# Editing a nanobody against an archaeal HNH endonuclease

The target, an archaeal HNH endonuclease or one domain of it, had this sequence: MSISLKQLEKAIKKSYCRESCHYKFLWDDKSLPDSAGHCRVVSLIVNDYFGGDILYSNVKGNPKWDHYWNRLDNGKEVDFTMDQFPKNVKFVKFKIISRKDVLSSKRTQKGYRILKKRLFKIL

The starting binder, a 118-residue nanobody, had this sequence: QVQLVETGGGLVQAGGSLRLSCATSGFTFSLYSVGWYRQAPGKERELVASISFNLITYYADSVKGRFTISRDNAKNTISLEMNSLKPDDTAVYYCNIRRPSGGDDGNWGQGTQVTVSS

Computed backbone of the complex, before any changes:
Amino acid sequence: MSISLKQLEKAIKKSYCRESCHYKFLWDDKSLPDSAGHCRVVSLIVNDYFGGDILYSNVKGNPKWDHYWNRLDNGKEVDFTMDQFPKNVKFVKFKIISRKDVLSSKRTQKGYRILKKRLFKIL
Amino acid sequence: QVQLVETGGGLVQAGGSLRLSCATSGFTFSLYSVGWYRQAPGKERELVASISFNLITYYADSVKGRFTISRDNAKNTISLEMNSLKPDDTAVYYCNIRRPSGGDDGNWGQGTQVTVSS
């Protein structure tokens, strides 16, 4: 695949849907951006195209509010779902997490399959 | 310890108004999107209104134009102004935070009863 990060981000934003969202109720709440509930699936897709590490953390003071993003082999961090957070958000120290662990839930597996299929139709 | 305490419910005649309030503590309130939910007997809890950290609002169709959600980040409170109340609005009302990565199984309070008589 020979696409830029910018092209991938644009295509991902066009691919979001209710069925790819981790929880349907997040999608139905239109006060939230479309990226809400997509950080796991987006991290897998960025990893598909650009490799590198998948990073995992939680919002500081809220261990149930987790977040996933990417670090490319050149050290660049990529986070296409950051718009779900206010600018002053703070995270605990991140960990590297395997694709297997991100895909451990059926909810993530389904969302990944759906968003990946929709993305291929656009690209 | 996340705490959410709902107040302001009561008995009101159809066409009347109520203002609900939700006091929050135990978390950094300004980071969260927050919402009001209601549950009538025998029904599932439903989202009535929400307001994001960016102040973007959402209303269920059944309450749009009649209810107004607001938040006060300095006081860590959420409010729901309810006008033109109908008997169908009768329910226990709850506030809660919304986590994009988590479920809705957070720390629910006891709620506040709203009863609208015909």

Residues are numbered sequentially along each chain, not by an antibody scheme. All structures and effects on binding described here came from computational prediction, not laboratory measurement.

The site on the target included a stretch from Y23 to L32, a loop carrying N62, K64 and W65, and a segment from D83 to V89. The binder's CDR1 lay against W65, P86 and V89. Its CDR2 met D29 to S31 and Q84 to P86, while its CDR3 reached residues including F25, K64 and W65. Each candidate was made from the best design so far, called the current lead, and compared with it.

## 1. T28->I

Against the starting design, T28->I was predicted to give a better binder. Position 28 lay in CDR1, and neither threonine nor isoleucine made steady contact with the target, so the contacts did not explain the gain. Replacing a hydroxyl with a hydrocarbon group may have affected the loop itself. This candidate became the current lead.

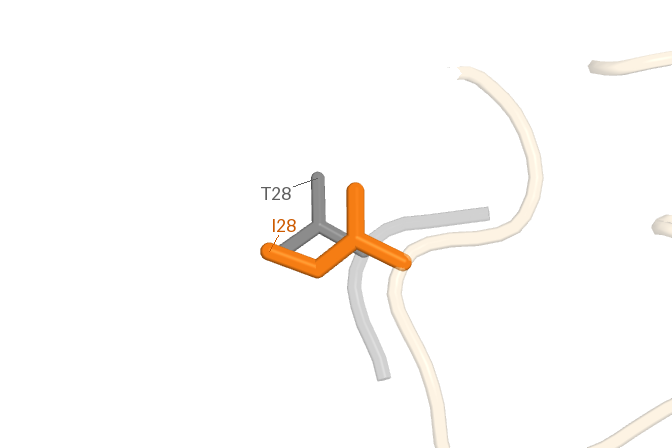
The T28->I edit, with no target residue near enough to draw; close-ups show old side chains in gray, new ones in orange and target residues in blue. Here and below, any dashes link polar atoms that lie close in one sampled model; the discussion ignores those that don't recur across predictions.

## 2. R99->K

With R99->K, interaction with the target was predicted to be strongly disfavoured. The CDR3 arginine had packed against target K64 and W65, whereas the lysine variant could not be placed with confidence. Lysine keeps the positive charge, so charge alone was evidently insufficient, though the cause remained unclear. The edit was dropped.

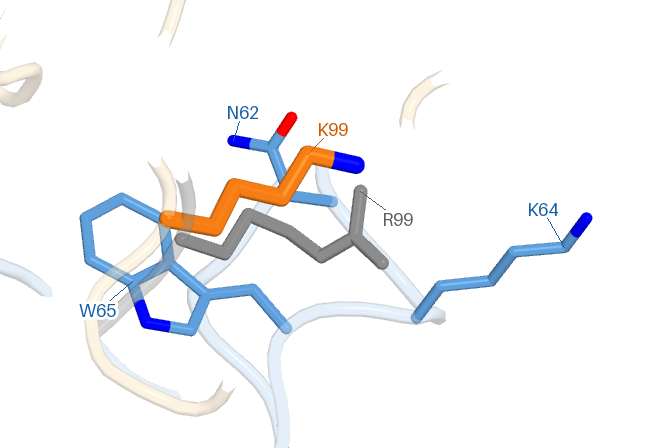
The R99->K edit beside target N62, K64 and W65.

## 3. S50->L and I51->H

The predicted affinity of the variant with S50->L and I51->H came out far behind the current lead. In CDR2, S50 had hydrogen-bonded to target D29 and S31, while I51 only grazed S31. No reliable binding arrangement emerged for the variant. Leucine is bulkier than serine and its side chain cannot hydrogen-bond, which offered a plausible cause, but the histidine could also have contributed. Neither edit was kept.

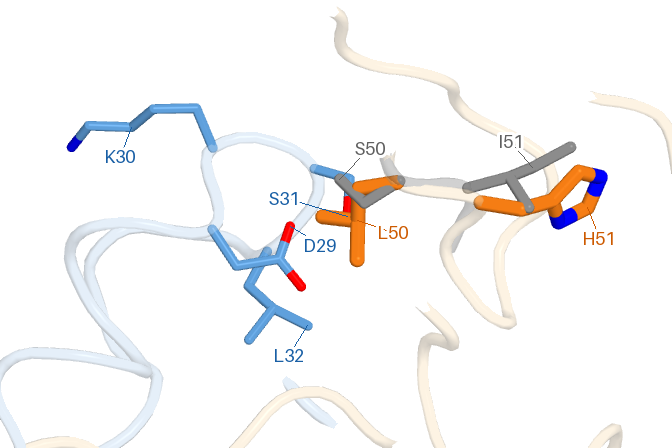
The S50->L and I51->H variant laid onto the earlier design's pose, with target D29, K30, S31 and L32.

## 4. G102->D

Predicted affinity after G102->D stood above that of the current lead. The CDR3 glycine had only brushed target Y23, F25, L26 and K64, and the aspartate made no steady contact.

The changes appeared around it. Binder P100 gained packing against target Y23, binder S101 against target K64, and binder D104 formed a salt bridge with target R107. Meanwhile, binder R99 left target W65, and S101 lost its hydrogen bond to the target's D66 backbone. Aspartate permits fewer backbone conformations than glycine, so it may have settled the loop into a more suitable shape. The edit was carried forward.

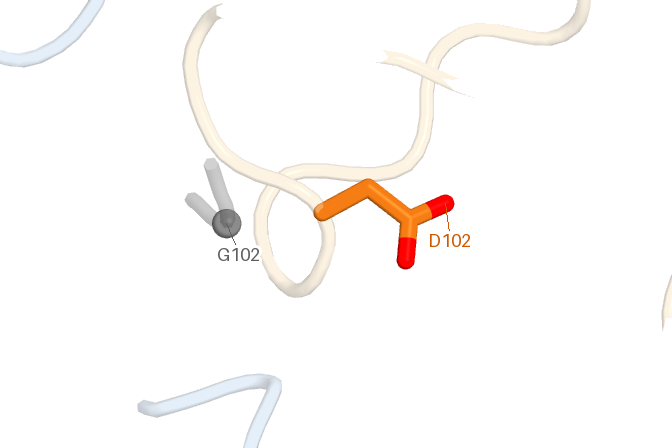
The G102->D edit, with the old binder laid onto the new pose and no target residue near enough to draw.

## 5. Y32->H and S52->N

Together, Y32->H and S52->N were predicted to improve on the current lead. In CDR1, histidine preserved the tyrosine's packing against target W65 but gave up its hydrogen bond to N62. In CDR2, asparagine still packed against target S31 and added a hydrogen bond to that residue's backbone, while binder I56 ceased to pack there.

An amide reaches farther than a serine hydroxyl, which may have made the backbone accessible. Neither edit was tested alone, however, so neither could be given the credit. Both entered the current lead.

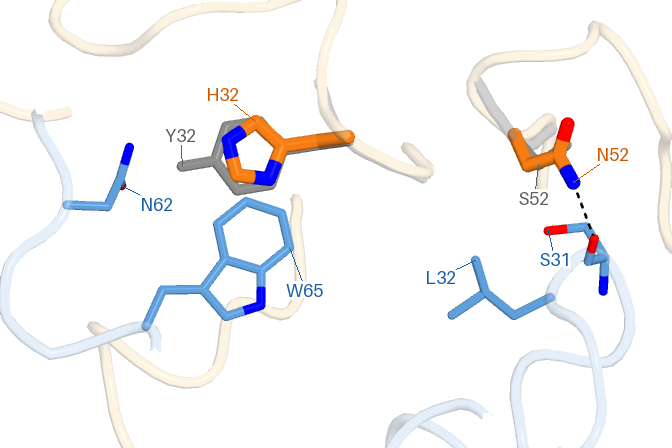
The Y32->H and S52->N edits with target S31, L32, N62 and W65.

## 6. S101->G

Under S101->G, the modelled interaction was essentially unaffected. The CDR3 serine had packed against target K64, whereas glycine made only glancing contact with K64 and Y23. Removing the side chain at little cost suggested that this packing contributed little. The current lead kept its serine.

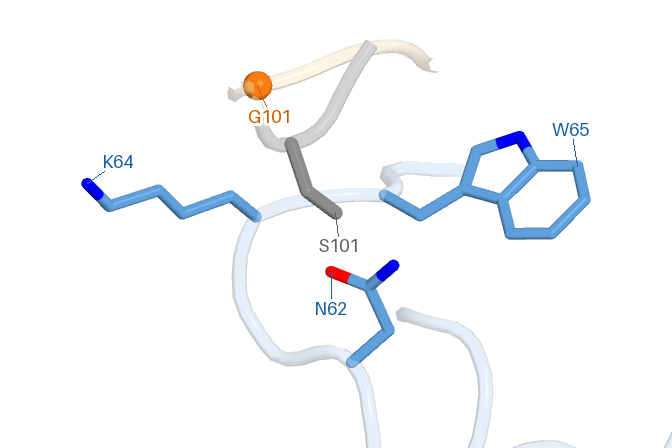
The S101->G edit near target N62, K64 and W65.

## 7. S33->F

The S33->F variant came out behind the current lead in predicted affinity. In that lead, the CDR1 serine hydrogen-bonded to target D29 and S31 and packed against L32. Phenylalanine lost the hydrogen bonds and packed against target F25, L26, D29 and L32.

The surrounding interface also shifted. Binder F53 gained packing on target L32 and W65, and binder N54 hydrogen-bonded to the target's F85 backbone. Binder H32 lost target W65, however, and binder P100 lost target Y23. The added packing apparently did not repay these losses, perhaps because the ring left the target's D29 carboxylate short of a polar partner. The edit was dropped.

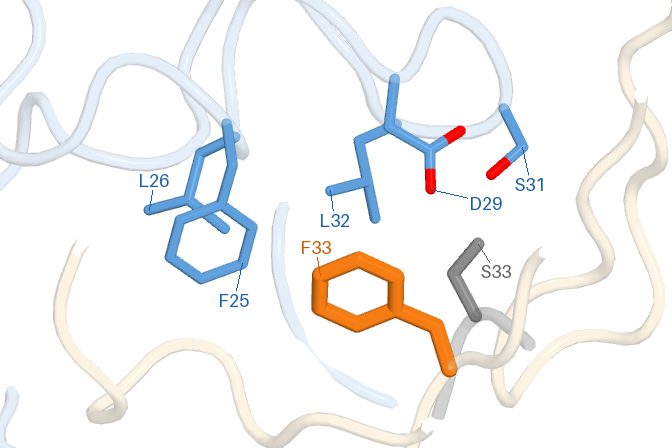
The S33->F edit among target F25, L26, D29, S31 and L32.

## 8. P100->D

After P100->D, computed affinity stood below that of the current lead. The CDR3 proline had packed against target Y23 and W65. Aspartate kept Y23, gained L26 and formed a salt bridge with target R40, but lost W65. Proline offers aromatic neighbours a nonpolar ring and also restrains the backbone, and these properties were probably worth more than the new charge pair. Proline stayed.

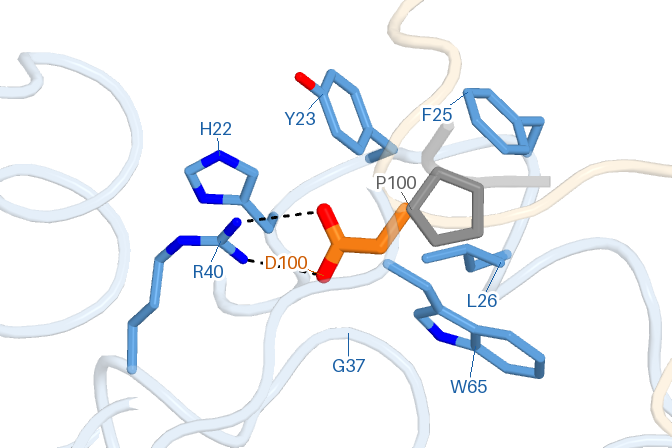
The P100->D edit with target H22, Y23, F25, L26, G37, R40 and W65.

## 9. I56->L and T57->Y

Against the current lead, I56->L with T57->Y was predicted to leave a much poorer binder. Both original CDR2 residues had only skimmed target S31, yet the variant had no dependable pose. Such light contacts did not explain the loss. Both edits removed a branch next to the backbone, which might have altered the shape of CDR2. Neither was retained.

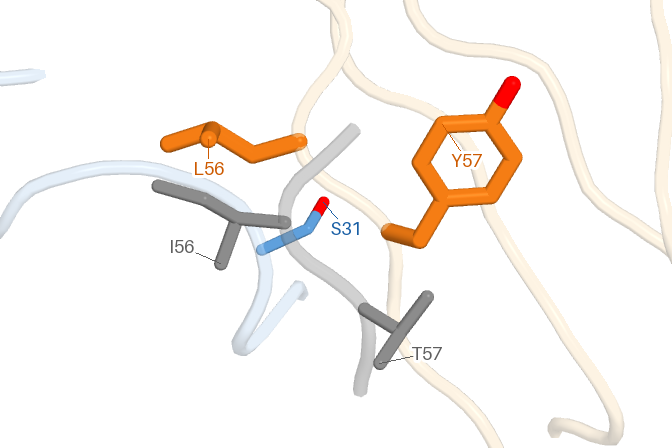
The I56->L and T57->Y edits near target S31.

## 10. S33->N

With S33->N, binding was expected to be heavily disfavoured. Asparagine preserved the serine's hydrogen bond to target D29 and its packing on L32, but lost the bond to target S31. Binder L31 also lost its packing against target W65.

Polarity alone therefore seemed insufficient. Both asparagine and phenylalanine were larger than serine, and both disturbed nearby CDR1 contacts, suggesting that this position suited a small hydroxyl side chain. Phenylalanine's extra packing may have softened its penalty. Serine was kept.

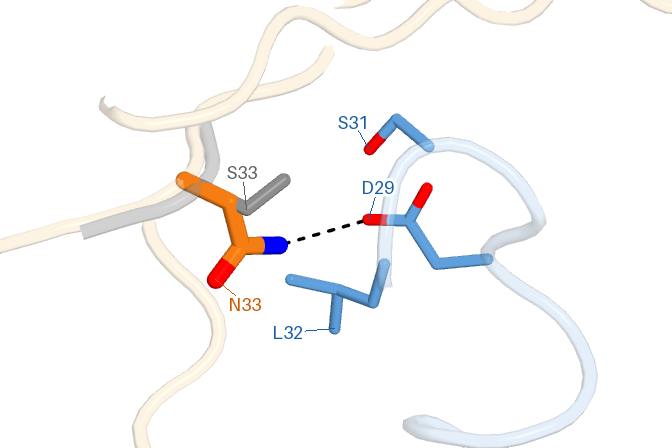
The S33->N edit beside target D29, S31 and L32.

## 11. Y58->L

The modelled affinity of the Y58->L variant fell far behind the current lead. The CDR2 tyrosine had packed against target K30 and S31, and with leucine the complex could not be confidently modelled. A tyrosine ring offers a broad, flat face to a lysine's hydrocarbon chain, which the shorter leucine may have been unable to match. The edit was dropped.

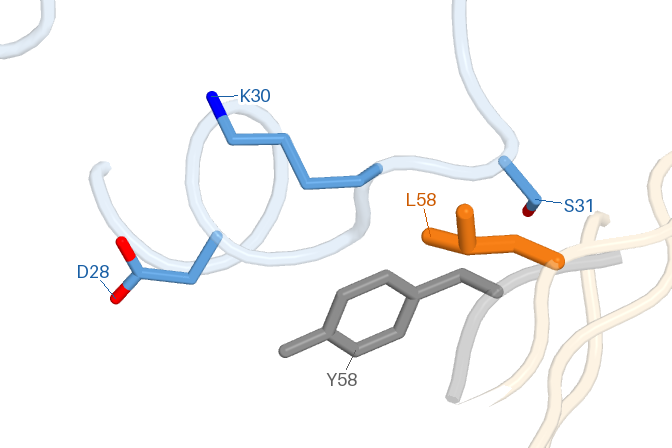
The Y58->L edit with target D28, K30 and S31.

## 12. L31->N

Predicted affinity after L31->N stood below that of the current lead. The CDR1 leucine had packed against target W65, P86 and V89, but asparagine retained only W65. Binder S101 gained a hydrogen bond to target N62, apparently without making up the difference. The two side chains are similar in shape, so the result suggested that this hydrophobic patch preferred a nonpolar partner. Leucine stayed.

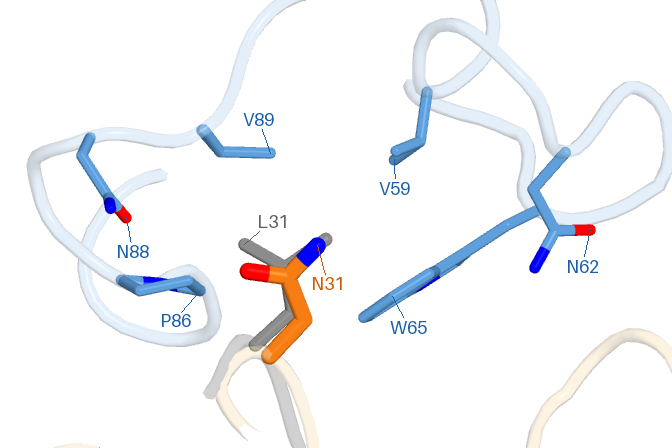
The L31->N edit with target V59, N62, W65, P86, N88 and V89.

## 13. Y58->I

Relative to the current lead, Y58->I was predicted to give a far poorer binder. As with leucine, the tyrosine's packing on target K30 and S31 gave way to an uncertain pose. The similar results for two aliphatic residues suggested that hydrophobicity could not replace the ring's shape, reach or hydroxyl. The edit was not kept.

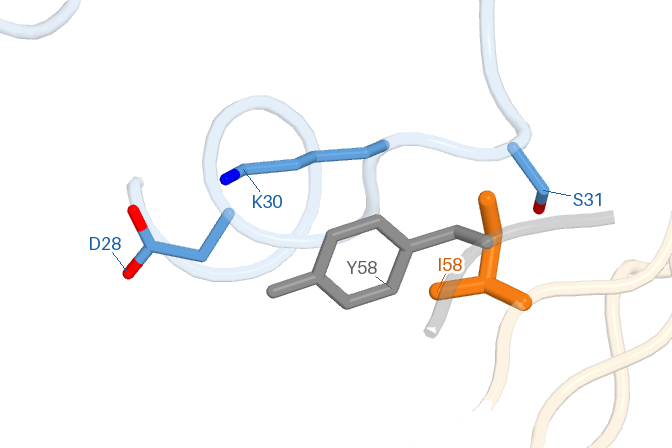
The Y58->I edit with target D28, K30 and S31.

## 14. I56->L and Y58->P

Under I56->L and Y58->P, the computed interaction was strongly disfavoured. Leucine packed against target S31, which isoleucine had only grazed, and proline touched target K30 and S31 as tyrosine had. Binder S50, however, lost its hydrogen bond to target S31.

Touching the same residues thus did not guarantee an equivalent interface. Proline lacks a backbone NH and may have distorted CDR2, although its effect could not be separated from the leucine's. Both edits were dropped.

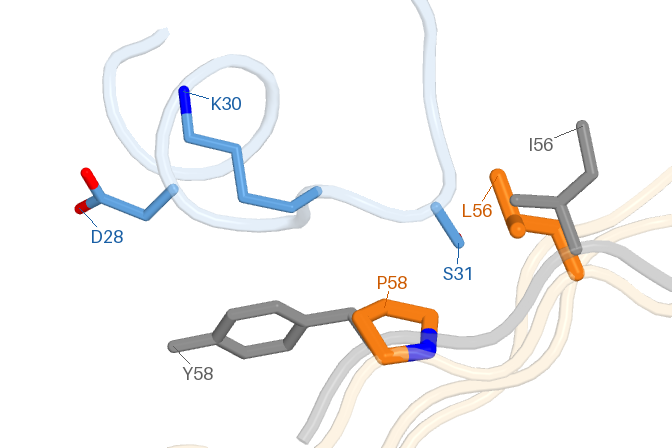
The I56->L and Y58->P edits with target D28, K30 and S31.

## 15. S50->N

The S50->N variant came out far behind the current lead in predicted affinity. Serine had hydrogen-bonded to target D29 and S31, and the asparagine variant yielded no trustworthy pose. This candidate showed that an edit at position 50 could cause a large predicted loss by itself. Since asparagine can also hydrogen-bond, size or geometry was the likelier problem, consistent with the earlier leucine variant. Serine was retained.

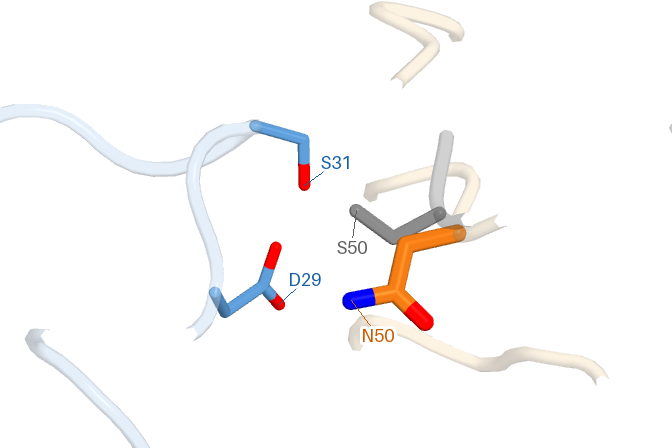
The S50->N edit beside target D29 and S31.

## 16. S33->D and Y58->R

After S33->D and Y58->R, expected affinity stood far below that of the current lead. Serine had bonded to target D29 and S31 and packed on L32, while tyrosine had rested on target K30 and S31. The variant's placement was unresolved. In the earlier pose, aspartate would have approached the negative D29 and arginine the positive K30, so repulsion was plausible. Both positions had also been sensitive to uncharged replacements, and either edit could have been responsible. Neither was kept.

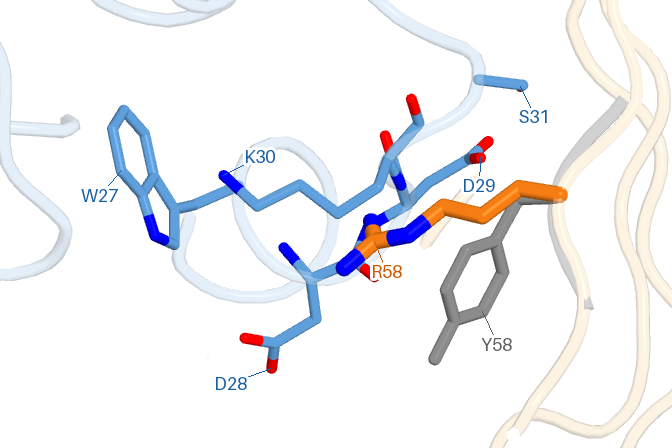
The Y58->R edit, with the variant laid onto the earlier design's pose, near target W27, D28, D29, K30 and S31.

## 17. R99->L and S101->L

Against the current lead, R99->L with S101->L was predicted to leave a poorer binder. By this stage, R99 only brushed target F25 and N62. Leucine at 99 packed on target W65, and leucine at 101 preserved the serine's packing on target K64. Between them, binder P100 lost its contact with W65.

That loss echoed P100->D and may have reflected a displaced CDR3, though the two edits could not be judged separately. The current lead was unchanged.

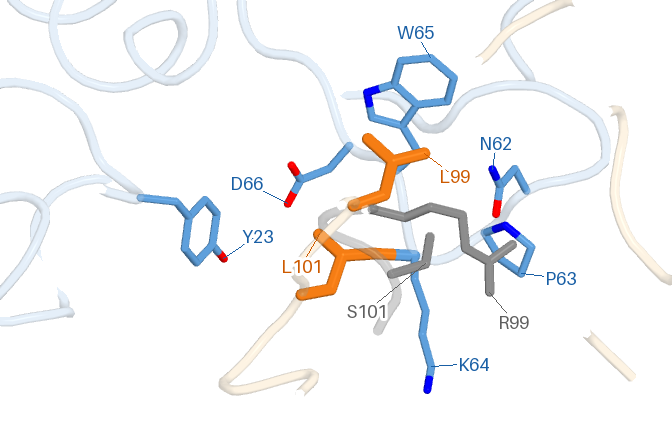
The R99->L and S101->L edits, with the old binder laid onto the new pose, among target Y23, N62, P63, K64, W65 and D66.

## The final design

The best design was candidate 5, which carried T28->I, G102->D, Y32->H and S52->N. It was predicted to bind far better than the starting nanobody, and its interface was modelled with confidence.

Its sequence was: QVQLVETGGGLVQAGGSLRLSCATSGFIFSLHSVGWYRQAPGKERELVASINFNLITYYADSVKGRFTISRDNAKNTISLEMNSLKPDDTAVYYCNIRRPSDGDDGNWGQGTQVTVSS

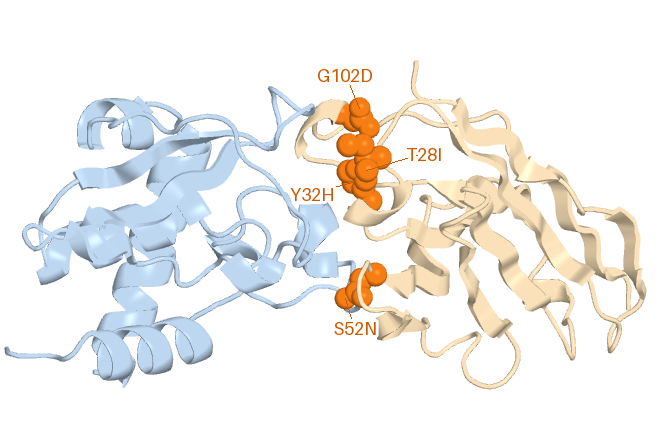
The whole final complex, with the target in pale blue, the binder in pale orange and the side chains that differ from the start as orange spheres.

## What the target wants from a binder

At target D29 and S31, the predictions favoured small hydrogen-bonding side chains, supplied by binder S33 and S50. Beside them, they favoured tyrosine at binder position 58 against target K30 and S31. Every replacement tried at these three positions lowered predicted affinity, usually by a large amount.

Around target W65, the predictions favoured nonpolar packing, with binder L31 extending to target P86 and V89 and binder P100 to target Y23. Binder H32 at target W65 and binder N52 at the target's S31 backbone were favoured as a pair. Binder L47, F53, R98 and D104 also met the target, at D29, Q84 to P86, F25 and R107 respectively, but were never varied.

Away from steady contact, the predictions favoured isoleucine at binder position 28 and aspartate at 102, possibly through loop shape, while position 101 tolerated glycine. They argued against enlarging S33 or S50, removing the Y58 ring, making positions 31 or 100 polar, and exchanging R99 for lysine. New packing or a new salt bridge was no assurance of a predicted gain when it came at the expense of the established contacts.